Q: The target is the regulatory protein ArsR from Fluviicola: MGSTKKEQYTRIQLDYAGYTKALGHPARISIVEYLNHYPRGKCREFVRLTKLSRSTISQHLNELINAGVVFERYDDWSNDHYYFLNPRARDLFIEIAQIFCNCQPMT

The starting minibinder is: MTREELQAEFRRFAEAVRAGEEPDDEQVERFARAVRSQLFDFLASGDDDEWLRNFFIAAGLLALALEPDIRRRRRRRRRRG

Computed backbone of the complex, before any changes:
Amino acid sequence: MGSTKKEQYTRIQLDYAGYTKALGHPARISIVEYLNHYPRGKCREFVRLTKLSRSTISQHLNELINAGVVFERYDDWSNDHYYFLNPRARDLFIEIAQIFCNCQPMT
Amino acid sequence: MTREELQAEFRRFAEAVRAGEEPDDEQVERFARAVRSQLFDFLASGDDDEWLRNFFIAAGLLALALEPDIRRRRRRRRRRG
Repeated sequence: MGSTKKEQYTRIQLDYAGYTKALGHPARISIVEYLNHYPRGKCREFVRLTKLSRSTISQHLNELINAGVVFERYDDWSNDHYYFLNPRARDLFIEIAQIFCNCQPMT
Repeated sequence: MTREELQAEFRRFAEAVRAGEEPDDEQVERFARAVRSQLFDFLASGDDDEWLRNFFIAAGLLALALEPDIRRRRRRRRRRG
């Protein structure tokens, strides 16, 4: 990270940059919006929602998972994955909004 | 809603939530619809203004955080279905 302790960022500030990057695509916003309304989603539902291919949806899901916005679980009984928002998503989204509000230009 | 009005609403909602205040349902719904529409238009336009991009994403996330409370309250009022 550079020098010893002087260049550390808060975890939220580092996560903020990752979150805004991950959410800068209409398909990923649509997926998050869906999961905000329905607690669990499957890939086929996101395909239906966005009209994008399954492989494209998988790429978007990986971006959201890598950013920590969406979590994935494998259900052995159904032999299928399902997706859900980070359980702390509401608090996370509020914190991101408040960080932006505090960092607005003065003039 | 203009961009300037949307920015003012975003600040007001962010400050109200920090203060522990419960936002008005109708105002949140109007805000959420406006933000979603303008965010999608911005992303489709290819505009590369980083500040504006980050504003629309932050506003969209705030709207998403507030919408479940409205949906929960609406279900309670509509108990028939």

A: All the structures and binding outcomes here come from computational prediction, and none has been measured.

Q: The first step is Leu61Ala, in the binder's third helix. What happens?

A: The variant is expected to be a stronger binder and becomes the working design. Leu61 lies against the target's Leu23, Phe93 and Ile96; alanine gives up Leu23 but keeps the other two. Elsewhere, binder Ala14 gains a backbone hydrogen bond to target Gln98, while binder Trp51 loses target Gln104. A smaller side chain may let the helix settle more comfortably against this hydrophobic patch.

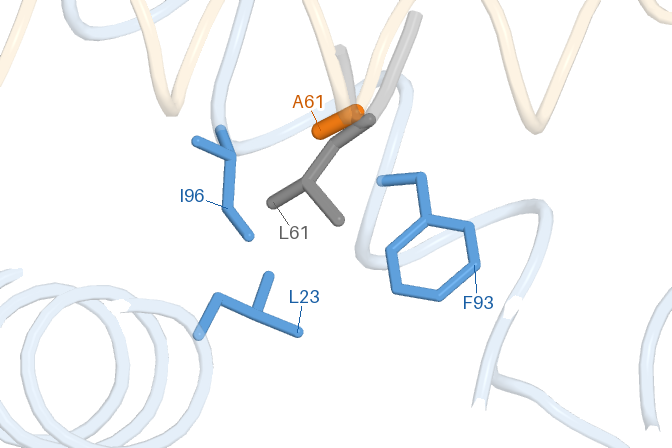
Leu61Ala beside target Leu23, Phe93 and Ile96, with the old side chain in gray, the new one in orange and the target's residues in blue. Dashes in these pictures mark polar contacts in a single prediction; a bond that most other predictions lack is treated as absent in the text.

Q: What about Phe55Met, in the same helix?

A: A stronger binder is expected, so this edit is carried forward. Both side chains touch the target's Phe100, and the contacts don't explain the gain. Flexible methionine might fit against that ring more easily than a second rigid ring does.

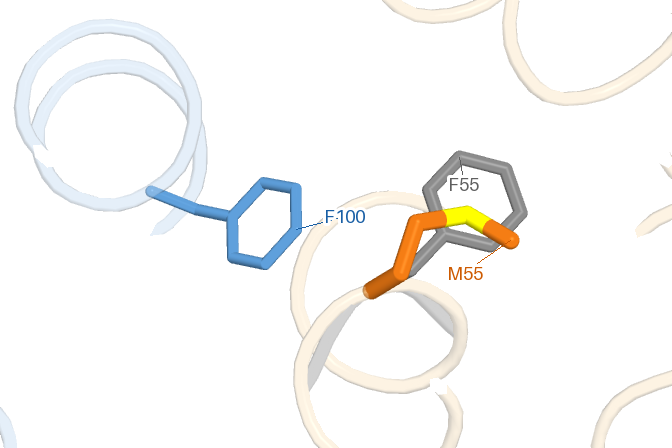
Phe55Met next to the target's Phe100.

Q: And Ala14Val together with Arg18Lys, in the first helix?

A: This is expected to be a much weaker binder, and neither edit is kept. Valine presses against target Ala97, Gln98 and Cys101, without Ala14's backbone hydrogen bond to Gln98. Lysine still touches Gln98 but lacks Arg18's hydrogen bonds to it and to target Asn102. Binder Trp51 trades target Phe100 for Cys103, binder Met55 also leaves Phe100, and binder Ala61 leaves target Ile96. The branched valine may be pushing the surfaces apart, though this step cannot separate the two edits.

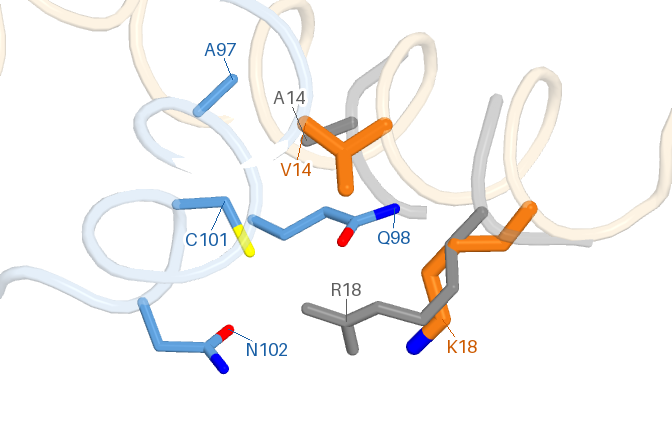
Ala14Val and Arg18Lys with target Ala97, Gln98, Cys101 and Asn102.

Q: How does Leu39Arg, in the second helix, fare?

A: It is expected to bind far more weakly and is dropped. Leu39 rests against the target's Ile29, whereas the arginine variant cannot be placed on the target reliably, so its contacts are unknown. A long, charged side chain is plausibly a poor partner for that nonpolar surface.

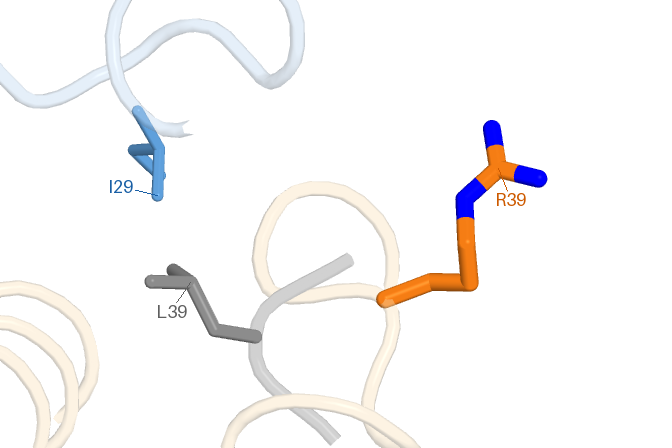
Leu39Arg near target Ile29, with the variant laid onto the earlier design's pose.

Q: Next come Ala58Ser and Gly60Tyr, both in the third helix. What is the result?

A: Together they give what is expected to be a stronger binder, and both enter the working design. Ser58 keeps alanine's contact with target Phe100, adds Ile96 and hydrogen-bonds to target Tyr16. Gly60 has no consistent partner, but tyrosine reaches target Ile29 and Glu33, hydrogen-bonding to the latter. Binder Asn54 also picks up Tyr16 and binder Ala14 picks up target Cys101, while binder Leu64 loses target Val32. Each edit supplies a hydroxyl near a polar partner, and either or both could account for the gain.

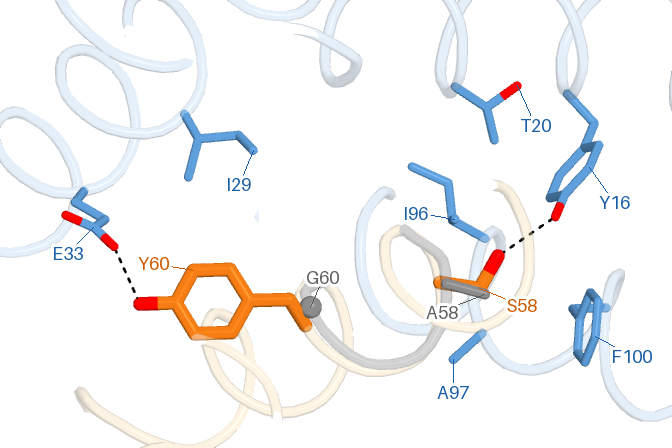
Ala58Ser and Gly60Tyr among target Tyr16, Ile29, Glu33, Ile96 and Phe100.

Q: What does Ile57Met do, in that same helix?

A: It makes for a weaker binder in the prediction, so Ile57 stays. Methionine retains isoleucine's contacts with target Thr20 and Leu23 and extends to Gly24, while binder Leu64 loses its packing against target Asn36. The compact isoleucine may fit this spot better, despite its shorter reach.

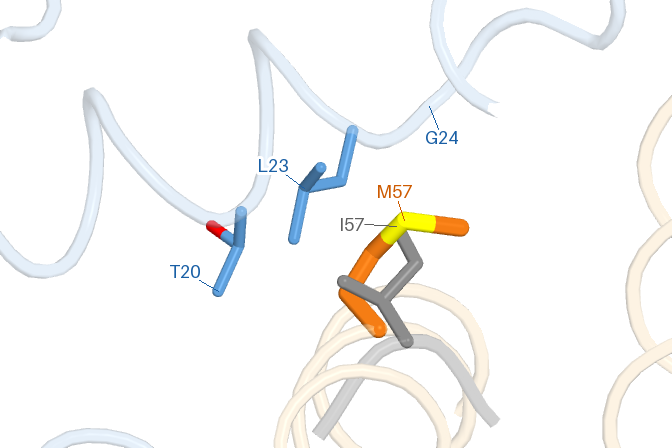
Ile57Met with target Thr20, Leu23 and Gly24.

Q: Suppose Val17Ile in the first helix is combined with Ser58Val?

A: The pair is expected to weaken binding and is set aside. Binder Val17 sits against target Ile94, whereas isoleucine only grazes Ile94 and Gln98. Val58 keeps target Ile96 and Phe100 and adds Ala97, but cannot make serine's hydrogen bond to Tyr16. Contacts shift along the third helix, with binder Asn54 losing Tyr16 and Phe100, and binder Ile57 exchanging target Thr20 for Gly24. The missing hydroxyl is a plausible cause, but either edit could contribute.

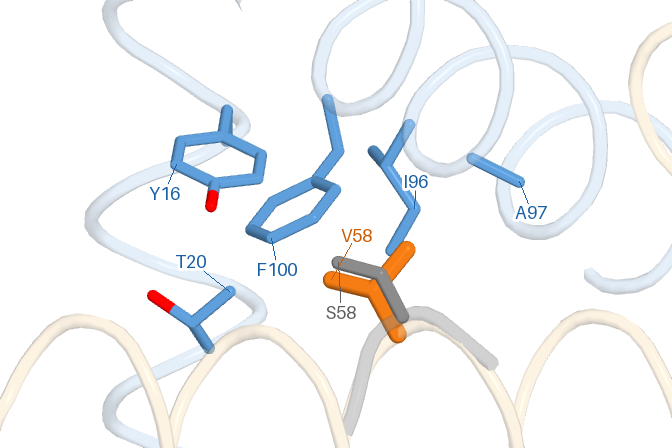
Ser58Val with target Tyr16, Ile96, Ala97 and Phe100.

Q: And Asn54Lys with Ala61Leu, both in the third helix?

A: The expectation is a weaker binder, so the working design stands. Lysine keeps Asn54's contacts with target Tyr16 and Phe100 but loses Thr20. Leucine at 61 holds target Phe93 and reaches Tyr19 and Leu23, at the cost of Ile96. Binder Ser58 loses both its hydrogen bond to Tyr16 and its contact with Ile96, and binder Ala14 loses its bond to target Gln98. This agrees with the first step's preference for alanine at 61, although lysine may share the responsibility.

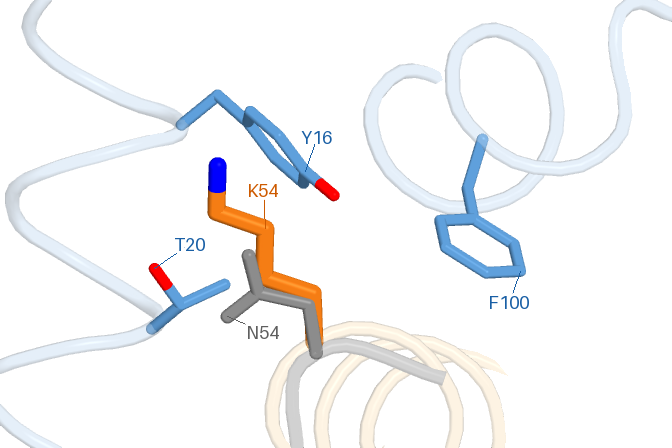
Asn54Lys with target Tyr16, Thr20 and Phe100.

Q: What comes of Leu43Trp, in the second helix?

A: Predicted binding is about the same, and Leu43 is retained. Tryptophan covers target Gly24, His25 and Pro26, as leucine does, and also reaches Ile29. Binder Leu39 loses Ile29 in turn, so the large ring may merely take over a neighbor's contact.

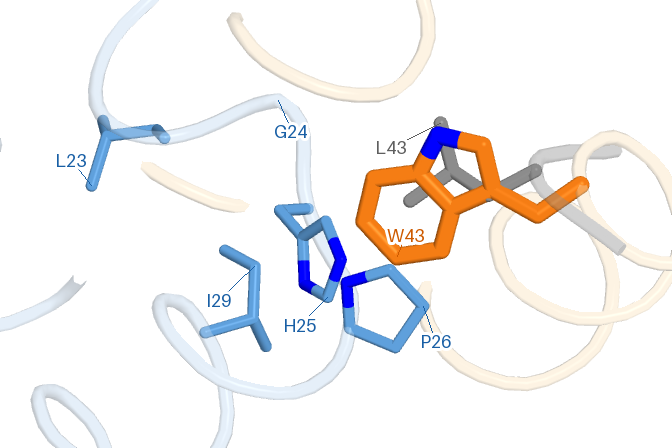
Leu43Trp with target Gly24, His25, Pro26 and Ile29.

Q: What about Arg18Lys on its own?

A: It is expected to bind about as well as the working design, which keeps arginine. Arg18 hydrogen-bonds to target Gln98 and Asn102, while lysine only brushes them, so those bonds appear to add little. This points to Ala14Val as the likelier cause of the large drop when the two were paired, though the working design has changed since then.

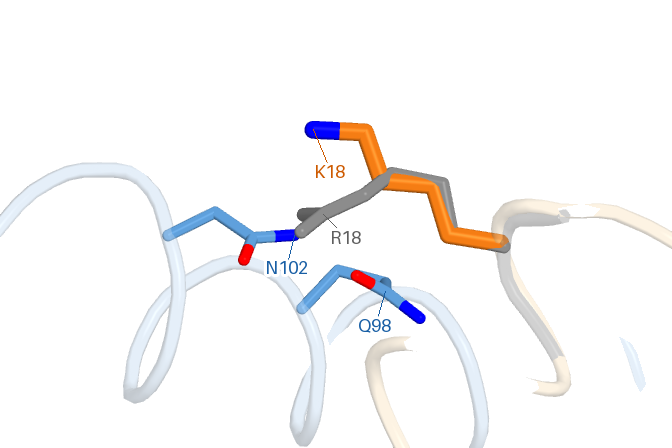
Arg18Lys beside target Gln98 and Asn102.

Q: How about Ala65Leu, in the third helix?

A: A far weaker binder is expected, and the edit is discarded. Ala65 touches target Ile94; leucine contacts Arg90 and Phe93 as well. Binder Asn54 gains a hydrogen bond to target Thr20, and binder Ala14 loses target Cys101. Leucine suits nonpolar neighbors chemically, so the likely difficulty is size: the helix may lie too close to the target here to accommodate it.

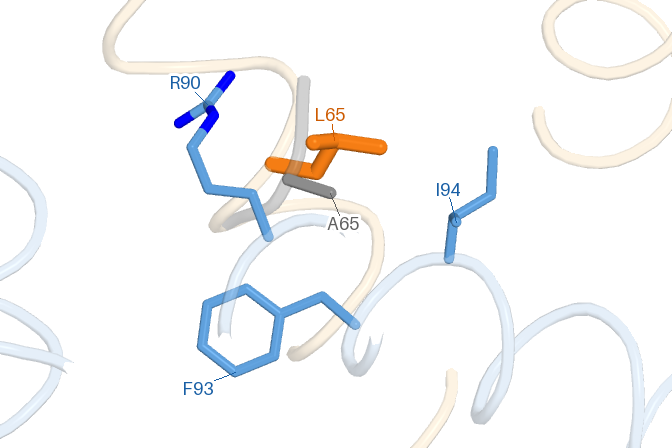
Ala65Leu against target Arg90, Phe93 and Ile94.

Q: And if the edit is Arg18His?

A: Expected binding is essentially unchanged, and the edit is not adopted. The shorter histidine makes only glancing contact with target Gln98, in place of arginine's hydrogen bonds to Gln98 and Asn102. Exposed polar groups can bond to water instead, which may be why the loss costs so little.

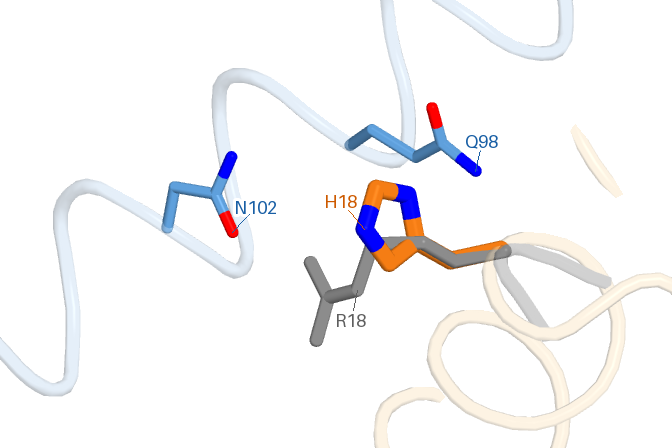
Arg18His near target Gln98 and Asn102.

Q: What happens with Ser58Ala and Tyr60Phe together?

A: That variant is expected to be a weaker binder, so serine and tyrosine remain. Each edit removes a hydroxyl. Ala58 still touches target Ile96 and Phe100 but has no bond to Tyr16, and binder Asn54 loses Tyr16 too. Phe60 keeps target Ile29 but neither touches nor bonds to Glu33. The hydroxyls seem to matter as a pair, though their separate shares are unknown.

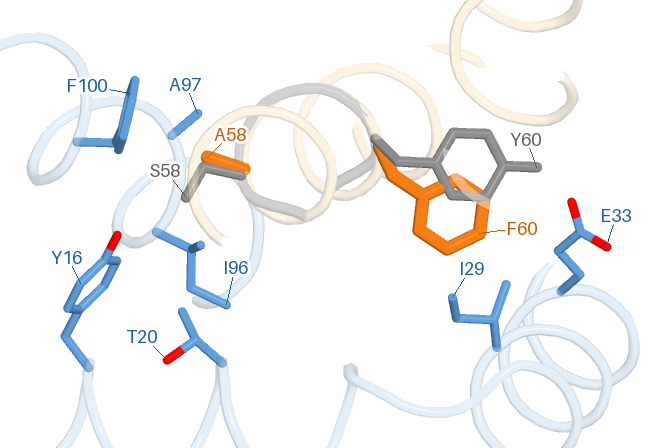
Ser58Ala and Tyr60Phe with target Tyr16, Ile29, Glu33, Ile96 and Phe100.

Q: And Ser58Leu alone?

A: Weaker binding is predicted, and Ser58 stays. Leucine touches target Tyr16, Thr20, Ile96 and Phe100, but serine's hydrogen bond is gone. Binder Asn54 now bonds to Tyr16 instead and lets go of Phe100, while binder Ala61 loses Ile96 and binder Leu64 loses target Phe93. New contacts, including binder Arg11's bond to the backbone of target Cys101, evidently don't compensate. A small polar residue seems to suit this position, where bulk may disturb the neighbors' fit.

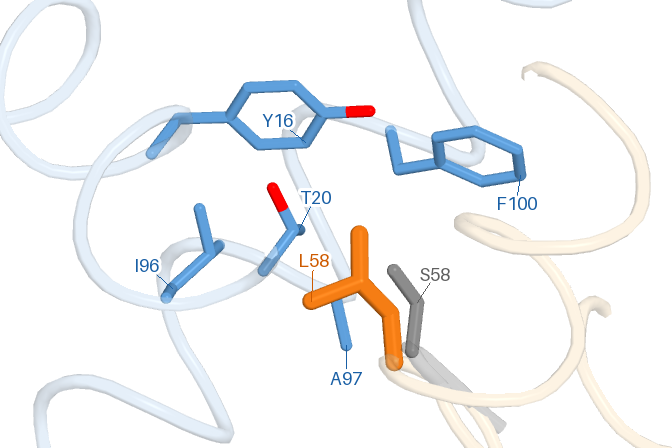
Ser58Leu among target Tyr16, Thr20, Ile96 and Phe100.

Q: What is the outcome of Arg36Ala, in the second helix, with Ala65Ser?

A: The result is expected to be a much weaker binder, and both edits are dropped. In the working design, Arg36 forms a salt bridge with target Glu33, and Ala65 meets target Ile94. The variant has no trustworthy predicted position on the target. Removing the charge pair could be responsible, as could putting a hydroxyl against a nonpolar side chain; the two cannot be told apart here.

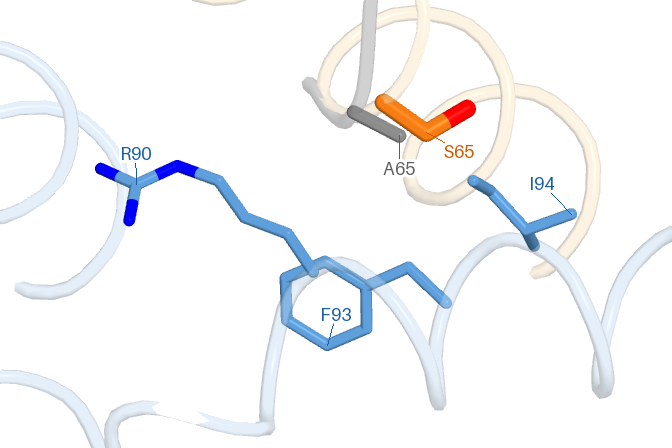
Ala65Ser near target Arg90, Phe93 and Ile94.

Q: What does Arg18Glu do?

A: It leaves expected binding roughly where it is, so Arg18 carries on. Glutamate makes only faint contact with target Gln98 and Asn102, without arginine's hydrogen bonds. Since lysine, histidine and even the opposite charge are tolerated, this position appears to contribute little.

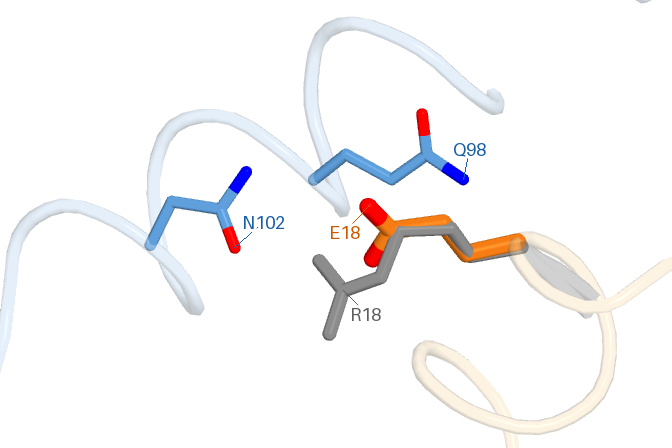
Arg18Glu alongside target Gln98 and Asn102.

Q: And Leu62Ile, in the third helix?

A: This is expected to be an equally strong binder, or near enough, and leucine is kept. Isoleucine preserves the contact with target Ala97 and adds Ile94. Meanwhile binder Ala14 loses target Cys101, and binder Leu64 loses its packing against target Glu33 and Asn36. The gains and losses may simply balance between these similarly sized hydrophobic residues.

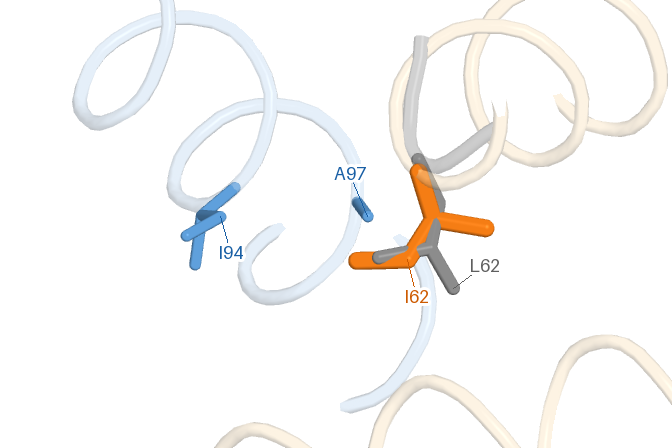
Leu62Ile with target Ile94 and Ala97.

Q: How does Phe40Leu, in the second helix, compare?

A: No real change in binding is expected, and Phe40 remains. Phenylalanine spans target Pro26 and Ile29, while leucine reaches only Pro26. Binder Leu39 and Tyr60 also cover Ile29, which may make the ring dispensable.

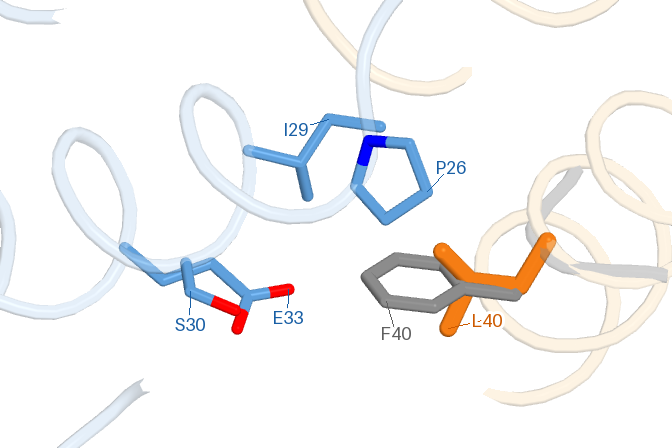
Phe40Leu near target Pro26 and Ile29.

Q: What about Ala65Lys?

A: It is expected to be a far weaker binder and is not kept. Lysine extends beyond alanine's contact with target Ile94 to Arg90 and Phe93, and forms a salt bridge with target Asp91. However, binder Asp69 loses its salt bridge with Arg90, and binder Ala14 loses both its bond to target Gln98 and its contact with Cys101. As with leucine here, crowding probably outweighs the added contacts.

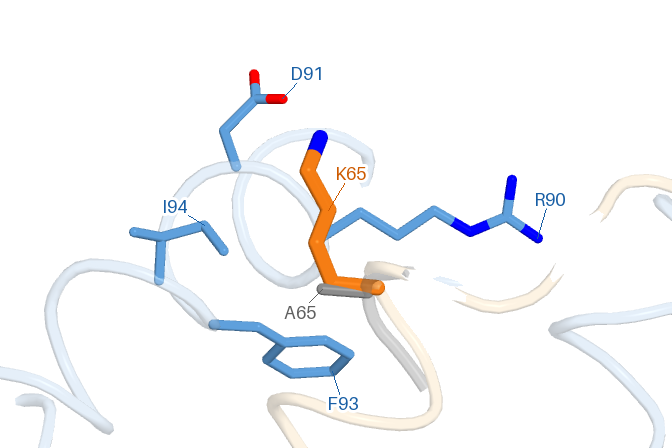
Ala65Lys with target Arg90, Asp91, Phe93 and Ile94.

Q: Which design comes out best overall?

A: The working design carrying Phe55Met, Ala58Ser, Gly60Tyr and Leu61Ala. It is expected to be a much stronger binder than the start, and its interface is predicted with confidence.

Its sequence is: MTREELQAEFRRFAEAVRAGEEPDDEQVERFARAVRSQLFDFLASGDDDEWLRNMFISAYALALALEPDIRRRRRRRRRRG

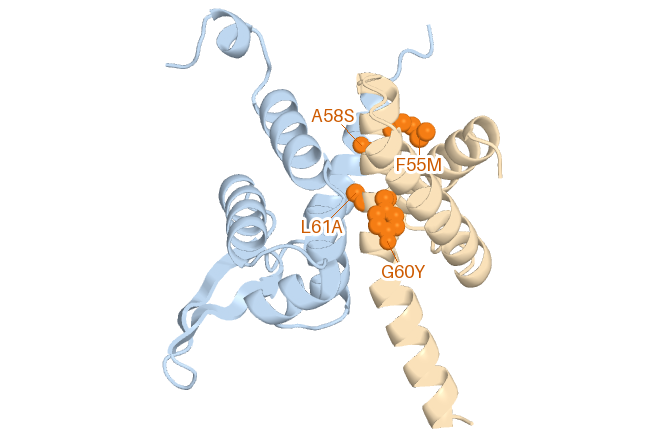
The whole final complex, with the target in pale blue, the binder in pale orange and the side chains that differ from the start as orange spheres.

Q: What does this target want from a binder?

A: The predictions favor a third helix that lies close along the target's hydrophobic surface of Leu23, Phe93, Ile94, Ile96, Ala97 and Phe100. On the binder, that means alanine at 61 and 65, and probably at 14 in the first helix, with methionine preferred to phenylalanine at 55 and isoleucine to methionine at 57. They also favor the combination of Ser58 and Tyr60, whose hydroxyls reach target Tyr16 and Glu33.

In the binder's second helix, nonpolar Leu39 is favored against target Ile29. Arg36's salt bridge to Glu33 is worth preserving, though its value is not established separately. There is more freedom at binder position 18, which accepts varied polar residues, and at 40, 43 and 62, which each accept another hydrophobic one.

The predictions weigh against arginine at 39, removal of both hydroxyls, and added bulk at 58, 61, 65 and probably 14. At those close-fitting positions, a larger side chain can touch more of the target and still give an expected weaker binder.